# Substitutions in a nanobody against a DUF1553 domain-containing protein

The target was a DUF1553 domain-containing protein from *Cystobacter fuscus*.

Target sequence: MVVYEPLKTTGATTPNVIDRMALAACARRVSLDVTTPGEALLFKRLELDAQGRLAHREGAPVRDAITSLYQRALLRNPTPTEVDTLSQLSTRMESMGSQTPGRDWMTLACFTVLSSAESVFF

Starting nanobody sequence: QVQLVESGGGLVQPRGSLRLSCAASGFDGKILGMSWYRQAPGKEREMVSTIYFYMDETNYSDSVKGRFTISRDNAKNTVYLHMNSLKPEDTAVYYCNAFSLPDDPWGQGTQVTVSS

This is the structural model for those sequences.
Amino acid sequence: MVVYEPLKTTGATTPNVIDRMALAACARRVSLDVTTPGEALLFKRLELDAQGRLAHREGAPVRDAITSLYQRALLRNPTPTEVDTLSQLSTRMESMGSQTPGRDWMTLACFTVLSSAESVFF
Amino acid sequence: QVQLVESGGGLVQPRGSLRLSCAASGFDGKILGMSWYRQAPGKEREMVSTIYFYMDETNYSDSVKGRFTISRDNAKNTVYLHMNSLKPEDTAVYYCNAFSLPDDPWGQGTQVTVSS
């Protein structure tokens, strides 16, 4: 006889679900923006060099992508400190040995904003 | 505050193996990944390996690729560096570094010495 019980999820509550959903949404959005540039929403102006690094990582395209992330996910503009923090992330990805630092940046920047306590999508 | 405690360093013979551990505690946010760096006498600190917590990605420097493996134990907030086929040039102080925003805290370092 197969025993059936309704089980409560232990240790896998709301924070883990939110993180997993945010990561999935970000991975899908990055994939779409990279593979279909004409329909890109968040990262449409970003250019990658031959090593997969963000071109002009201190320029307007990166700042605009960060602003769009905050506006769409948090319904506000980022502070200057928030812009600086996420902008500096790209250099960190390169130093950590990433083979795809620009794409990794897009994913982690999106994840950082979308998984925050302020996010209205969750 | 995130605190990192390294352990597992020591003296080992060439072609030997060693496992370093880095335990993270005191976090009040997300740790996005962890890296091992090393600094040999007279050399600059260099990246050895990185594991990202929210992406399926690990990275290795060319000098250790195929010999070292980074892994994670989520239940203990611990990252390991499994070092195999050790060489004298692997002698260094090994540091772990957490990738969290806005801070990138470092551990105190653990000495690895490869000599016969």
């Amino acid at each position: 006889m197969v025993v059936y019980e309704p089980l409560k999820t232990t240790g896998a509550t709301t924070p883990n679900v939110i993180d997993r959903m945010a990561l999935a949404a970000c991975a899908r959005r990055v994939s779409l923006d990279v593979t279909t540039p004409g329909e890109a929403l968040l990262f449409k102006r970003l250019e990658l060099d031959a090593q997969g690094r963000l071109a002009h990582r201190e320029g307007a395209p990166v700042r605009d992508a960060i602003t769009s992330l905050y506006q769409r996910a948090l319904l506000r503009n980022p502070t200057p400190t928030e812009v600086d923090t996420l902008s500096q992330l790209s250099t960190r990805m390169e130093s950590m040995g990433s083979q795809t630092p620009g794409r990794d940046w897009m994913t982690l920047a999106c994840f950082t904003v979308l998984s925050s306590a302020e996010s209205v999508f969750f | 505050q995130v605190q990192l405690v390294e352990s597992g360093g020591g003296l080992v013979q060439p072609r030997g193996s060693l496992r370093l551990s880095c335990a993270a505690s005191g976090f009040d946010g997300k740790i996005l990944g962890m890296s091992w760096y090393r600094q040999a006498p007279g050399k600059e600190r260099e990246m050895v390996s990185t594991i990202y917590f929210y992406m399926d990605e690990t990275n290795y420097s060319d000098s250790v690729k195929g010999r070292f493996t980074i892994s994670r134990d989520n239940a203990k907030n611990t990252v390991y560096l499994h070092m195999n086929s050790l060489k004298p040039e692997d002698t260094a102080v090994y540091y772990c570094n957490a990738f969290s925003l806005p801070d990138d805290p470092w551990g105190q370092g653990t000495q690895v010495t490869v000599s016969s």

Nothing here was measured: all structures and binding effects were computational predictions.

## Y54H

Checked in silico, Y54H looked like a downgrade. Tyr54, in the binder's CDR2, had rested against the target's Leu23 and Phe111, whereas the histidine mutant could not be placed reliably. A smaller, more polar ring may have covered those hydrophobic residues too poorly in this background. The starting design remained the baseline.

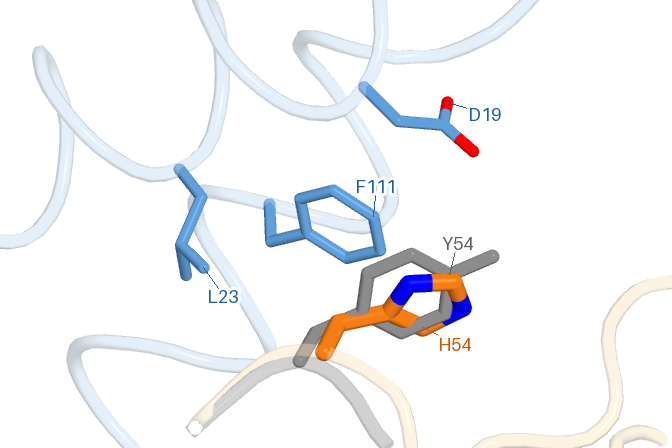
Y54H beside target Asp19, Leu23 and Phe111, with the old side chain gray, the new one orange and target residues blue. These views use one predicted model apiece and draw its polar contacts as dashes; the text goes by what most predictions agree on, which may be fewer bonds.

## K30P+D56G

The model said K30P+D56G greatly weakened the interface, and it offered no convincing complex. Lys30 in CDR1 had formed a salt bridge with target Asp19, leaned on Phe111 and hydrogen-bonded to the Ser115 backbone. Binder Asp56 had no consistent partner. Losing the lysine was the likelier cause, although proline and glycine could both have altered loop shape.

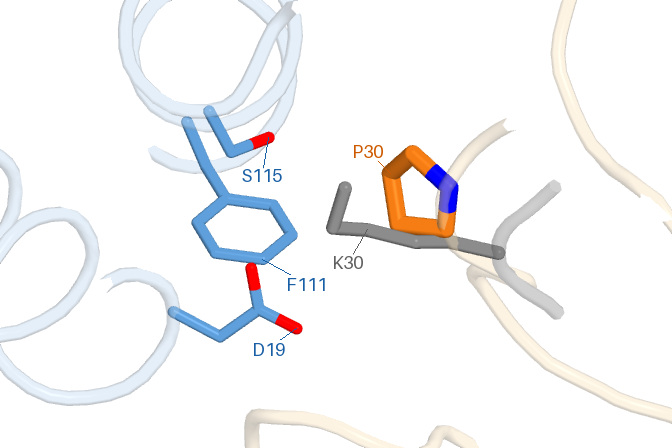
K30P with target Asp19, Phe111 and Ser115.

## Y52F+L101W

With Y52F+L101W, the complex was predicted to form about as readily, so neither substitution was kept. In CDR2, Phe52 preserved the tyrosine's contacts with target Met93 and Met96 and added Ser98. In CDR3, Trp101 covered target Thr85, Leu89 and Thr112, as leucine had, and reached Leu86. Binder Met55 meanwhile lost target Thr107. The wider reach brought no evident net benefit.

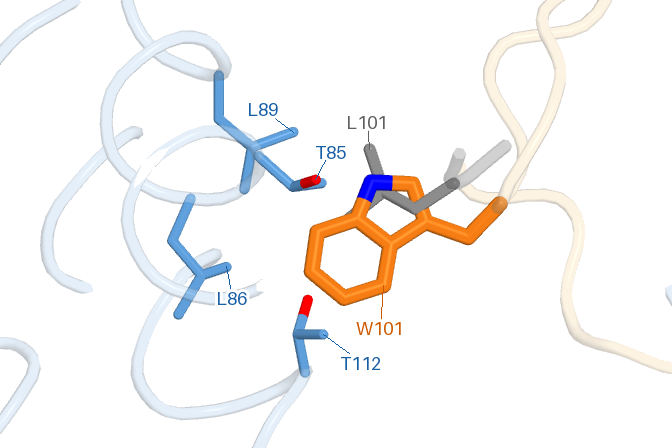
L101W with target Thr85, Leu86, Leu89 and Thr112.

## M55W

In silico, M55W looked like an upgrade, and it became the baseline. Met55 in CDR2 had touched target Asp104, Thr107 and Leu108; tryptophan instead lay against Leu23 and Leu108, plausibly a good setting for a broad hydrophobic ring.

Hydrogen bonds also appeared from binder Tyr54 to target Asp19, and from binder Tyr37 and Asn59 to the backbones of target Ser95 and Met96, respectively. Binder Leu101 lost its contact with target Thr85.

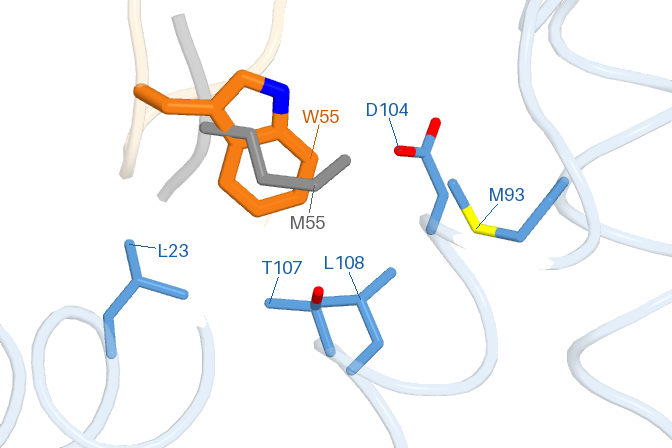
M55W with target Leu23, Met93, Asp104, Thr107 and Leu108.

## F27H+K30R

According to the model, F27H+K30R weakened the interface severely. In CDR1, Phe27 had touched target Ala12, while Lys30 engaged target Asp19, Phe111 and Ser115. The mutant had no dependable binding geometry. Arginine preserved the charge, so its bulkier tip, the more polar ring at 27, or both may have been responsible.

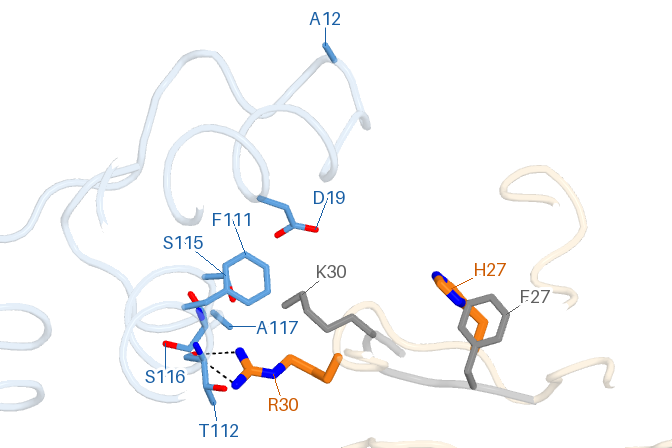
F27H+K30R with target residues including Ala12, Asp19, Phe111 and Ser115.

## Y54V

With Y54V, the complex was expected to form far less readily. The baseline's Tyr54 had contacted target Pro15, Asp19 and Phe111, with a hydrogen bond to Asp19. No trustworthy arrangement emerged for valine, whose short, branched side chain probably could not reach across that surface as a ring could.

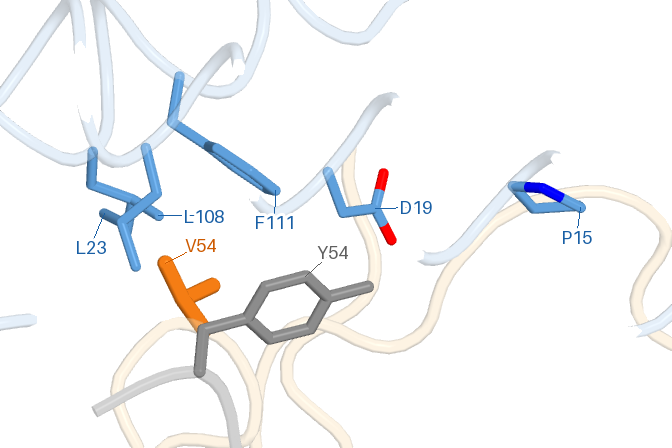
Y54V with target Pro15, Asp19, Leu23, Leu108 and Phe111.

## F99Y

The computational check made F99Y look like a major downgrade. Phe99 in CDR3 had nestled among target Leu89, Arg92, Met93, Met96 and Leu108. Tyrosine added only a hydroxyl, yet the binder's placement became uncertain. That largely nonpolar pocket may have lacked room for the group, or a partner to offset the cost of burying it.

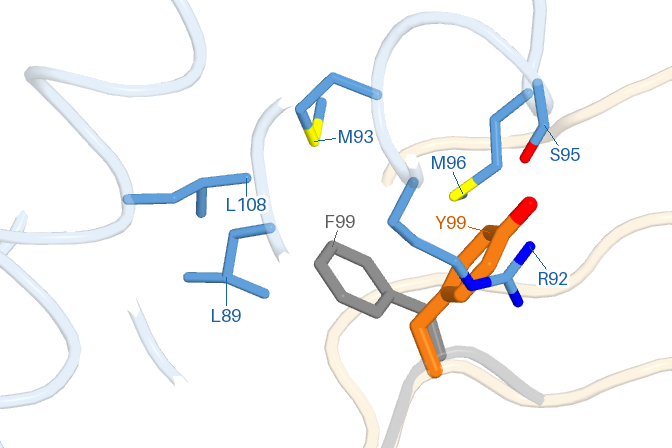
F99Y laid onto the baseline's pose, with target Leu89, Arg92, Met93, Met96 and Leu108.

## Y54M+L101W

The model indicated that Y54M+L101W sharply weakened the interface, leaving no reliable pose. Binder Tyr54 had engaged target Pro15, Asp19 and Phe111, and binder Leu101 had met target Leu89 and Thr112. Since L101W had been tolerated earlier, suspicion fell on swapping the ring at 54 for flexible methionine, though this pair could not establish that.

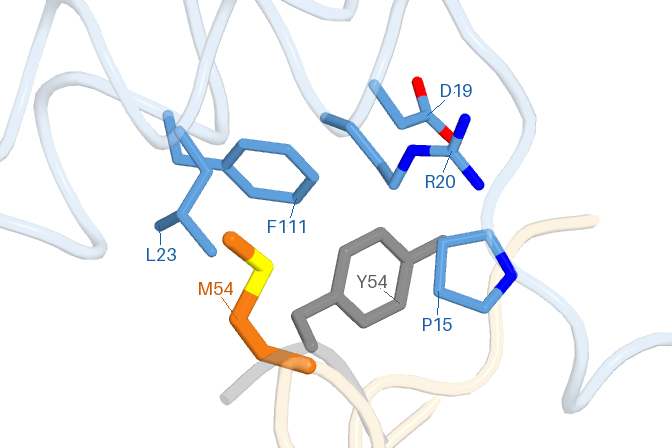
Y54M laid onto the baseline's pose, with target Pro15, Asp19, Arg20, Leu23 and Phe111.

## I31Y+F53S

A binder carrying I31Y+F53S was predicted to form its complex about as readily, and the baseline stood. Ile31 in CDR1 had shared a backbone hydrogen bond with target Ala12, while Tyr31 found no lasting contact. Phe53 in CDR2 had rested on target Thr13, while Ser53 only grazed Leu7 and Pro15. The original contacts therefore seemed dispensable.

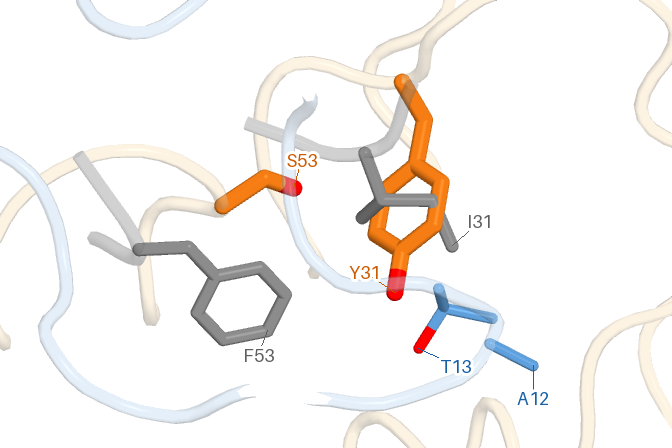
I31Y+F53S with target Ala12 and Thr13.

## L32Y+D104E

Run in silico, L32Y+D104E looked like an upgrade, and both substitutions joined M55W in the baseline. Leu32 in CDR1 had touched target Phe111; tyrosine kept that contact, reached Leu108 and hydrogen-bonded to Thr112. In CDR3, Glu104 retained the aspartate's packing and salt bridge with target Arg92.

The binder's Ser100 backbone gained a hydrogen bond to Arg92, and its Leu101 regained target Thr85, though some contacts from binder Lys30, Tyr37 and Phe53 lapsed. Fuller coverage by tyrosine was a plausible explanation, but neither substitution was tested alone.

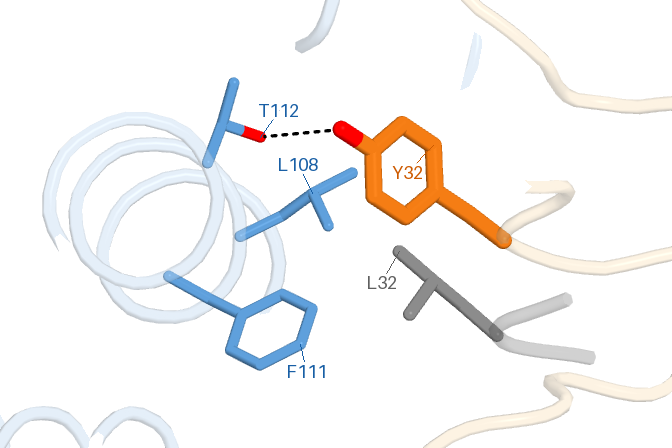
L32Y with target Leu108, Phe111 and Thr112.

## W55L+E104D

The model said W55L+E104D weakened the interface. Binder Trp55 had spanned target Tyr4, Leu23, Met93, Thr107 and Leu108, whereas leucine reached only the target's Asp104, Thr107 and Leu108. The binder's own residue 104 kept its salt bridge to target Arg92 as aspartate. That pointed toward lost bulk at 55, although binder Tyr32 also slipped off target Leu108.

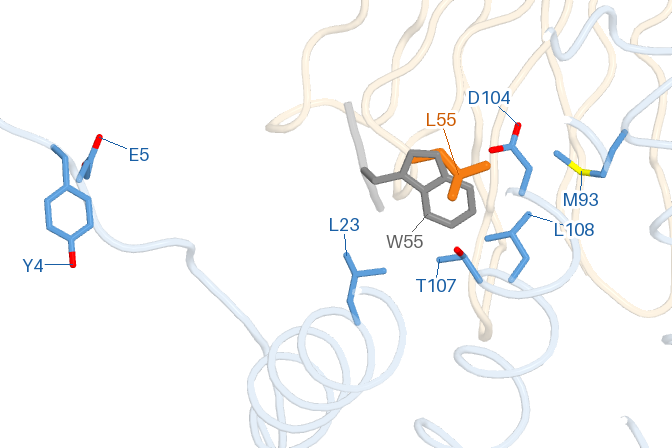
W55L with target residues including Tyr4, Leu23, Met93, Asp104, Thr107 and Leu108.

## F99D

After F99D, the complex was predicted to form far less readily. The binder adopted a different pose, in which Asp99 formed salt bridges with target Lys8 and Arg20 and touched Met21. A charge was presumably too costly to bury in phenylalanine's pocket around target Leu89, Met96 and Leu108, and new salt bridges elsewhere did not compensate.

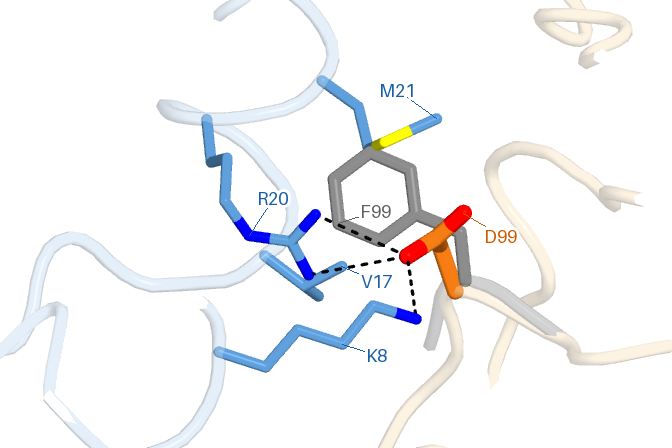
F99D with the baseline binder laid onto the mutant's pose, beside target Lys8, Val17, Arg20 and Met21.

## E57Y

Checked computationally, E57Y looked like a large downgrade. Glu57 in CDR2 had touched target Val2 while sitting near the like-charged target Asp104, so removing its charge might have seemed helpful. Tyrosine, however, merely brushed target Gln99. Binder Trp55 lost target Tyr4, and binder Ser100 lost its hydrogen bond to target Arg92. Because binder Lys30 and Tyr54 gained interactions, the contacts only partly explained the size of the drop.

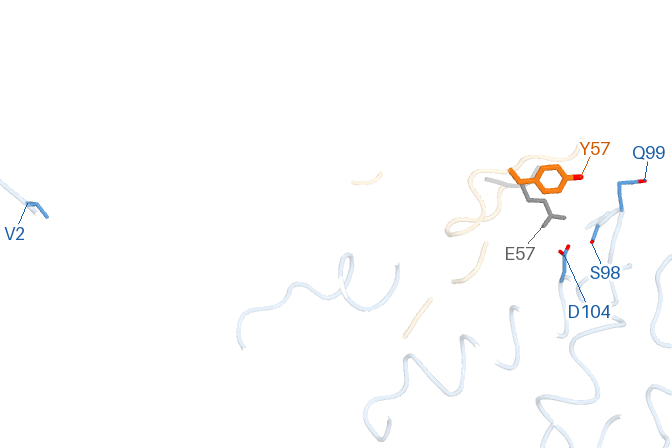
E57Y with target Val2, Ser98, Gln99 and Asp104.

## Y32P+E104L

In the model, Y32P+E104L weakened the interface drastically. The binder shifted to another pose: Pro32 met target Met21 and Ala25 instead of Leu108, Phe111 and Thr112, and binder Leu104 met target Val17 instead of Arg92. The pair had removed both a hydrogen-bonding ring and a salt bridge, and either loss could have unseated it.

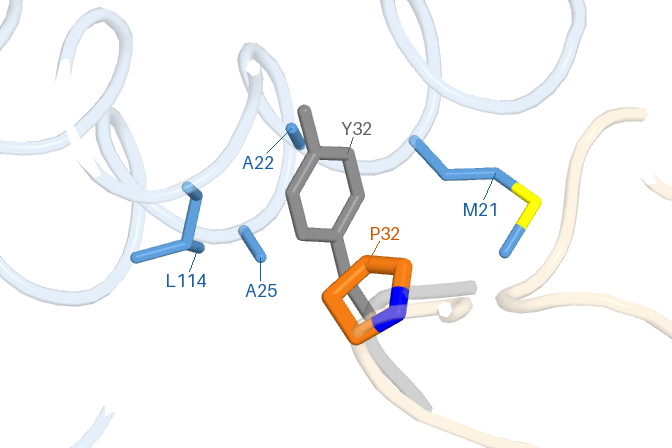
Y32P with the baseline binder laid onto the mutant's pose, beside target Met21, Ala22, Ala25 and Leu114.

## Y54H+F99L

With Y54H+F99L, the complex was predicted to form more readily, and this mutant became the baseline. Binder His54 kept target Phe111 but gave up Asp19. Binder Leu99 kept target Leu89, Met96 and Leu108 but gave up Arg92 and Met93. Elsewhere, binder Glu57 hydrogen-bonded to target Ser98, and binder Asn59 touched Ser98 and bonded to the Met96 backbone. Binder Tyr32 lost its bond to target Thr112.

The smaller side chains may have let CDR2 settle against the target's Met96 to Ser98 loop. Y54H alone had hurt the starting design, so either its effect depended on its neighbors or F99L outweighed its cost.

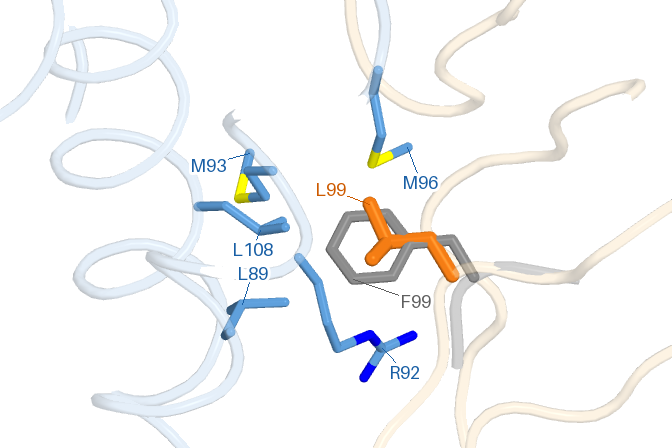
F99L with target Leu89, Arg92, Met93, Met96 and Leu108.

## W55I

In silico, W55I looked like a steep downgrade. Isoleucine retained target Thr107 and Leu108 and picked up target Asp104, but lost tryptophan's reach to Tyr4 and Leu23. Binder Glu57 and Asn59 also shed contacts, and new hydrogen bonds from binder Lys30 and Tyr32 did not make up the difference. Hydrophobicity without the broad ring was apparently insufficient.

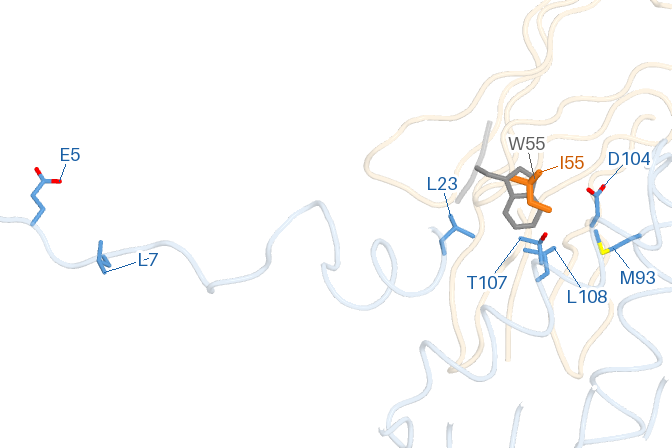
W55I with target residues including Leu23, Met93, Asp104, Thr107 and Leu108.

## W55L+D56G

The model had W55L+D56G weakening the interface greatly. Binder Leu55 again traded target Tyr4 and Leu23 for target Asp104. Binder Asp56 had only skimmed target Val3 and Leu7, and glycine made no stable contact. Nearby, binder Glu57 and Asn59 lost their hydrogen bonds to the target. Glycine may have compounded the loss of tryptophan by loosening CDR2, but its effect was never isolated.

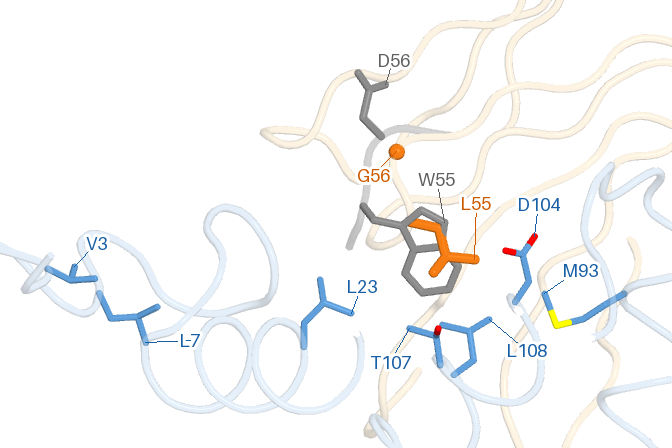
W55L+D56G with target residues including Val3, Leu7, Leu23, Asp104 and Leu108.

## L99V+S100N

Given L99V+S100N, the complex was expected to form far less readily, and no credible structure emerged. In CDR3, Leu99 had contacted target Leu89, Met96 and Leu108, while the Ser100 backbone bonded to target Arg92. Valine may have been too short for the pocket, or asparagine may have disturbed the loop. Neither was kept.

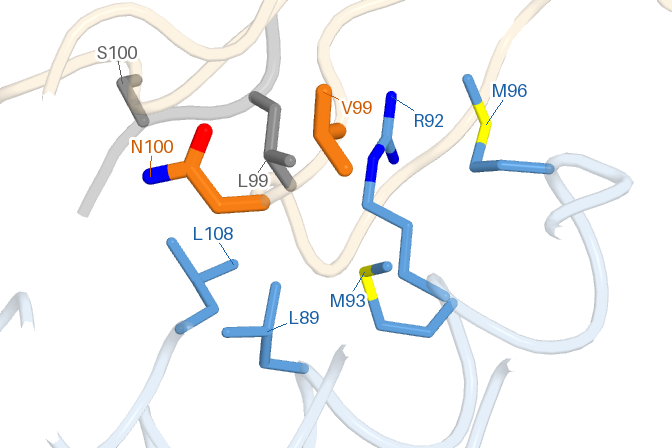
L99V+S100N with target Leu89, Arg92, Met93, Met96 and Leu108.

## L32Y+Y54H+M55W+F99L+D104E

The best design overall carried these substitutions. Its interface was modelled with confidence, and it was predicted to bind far better than the starting nanobody.

Final sequence: QVQLVESGGGLVQPRGSLRLSCAASGFDGKIYGMSWYRQAPGKEREMVSTIYFHWDETNYSDSVKGRFTISRDNAKNTVYLHMNSLKPEDTAVYYCNALSLPDEPWGQGTQVTVSS

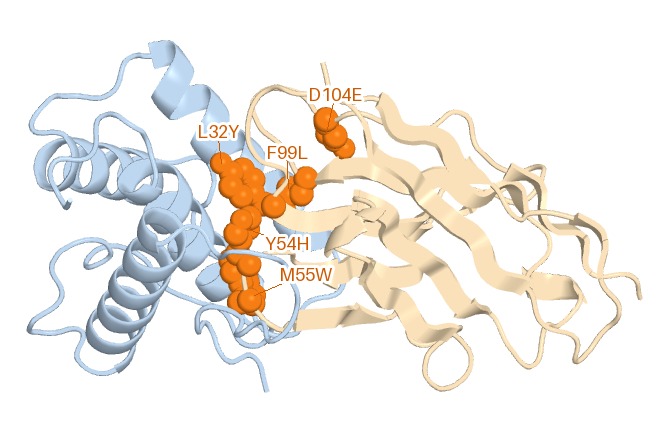
The whole final complex, with the target pale blue, the binder pale orange and side chains that differ from the start as orange spheres.

For this target, the predictions favored well-fitted hydrophobic side chains against its helices. The clearest case was tryptophan at binder position 55, spanning target Tyr4, Leu23, Thr107 and Leu108. Position 99 suited leucine or phenylalanine against target Leu89, Met96 and Leu108, with binder Leu101 covering target Thr85, Leu89 and Thr112. Around target Phe111, the best design used rings: tyrosine at 32 and histidine at 54, the latter favored only in a design that also had Leu99.

The predictions also favored keeping the surrounding polar contacts: binder Lys30 with target Asp19, an acidic residue at binder 104 with target Arg92, and binder Glu57 and Asn59 along the target's Met96 to Ser98 loop. They argued against smaller aliphatic residues at 55, a hydroxyl or negative charge at 99, valine at 54 and tyrosine at 57. Proline at 30 or 32, arginine at 30, methionine at 54 and valine at 99 also looked best avoided, though each was tested only as part of a pair.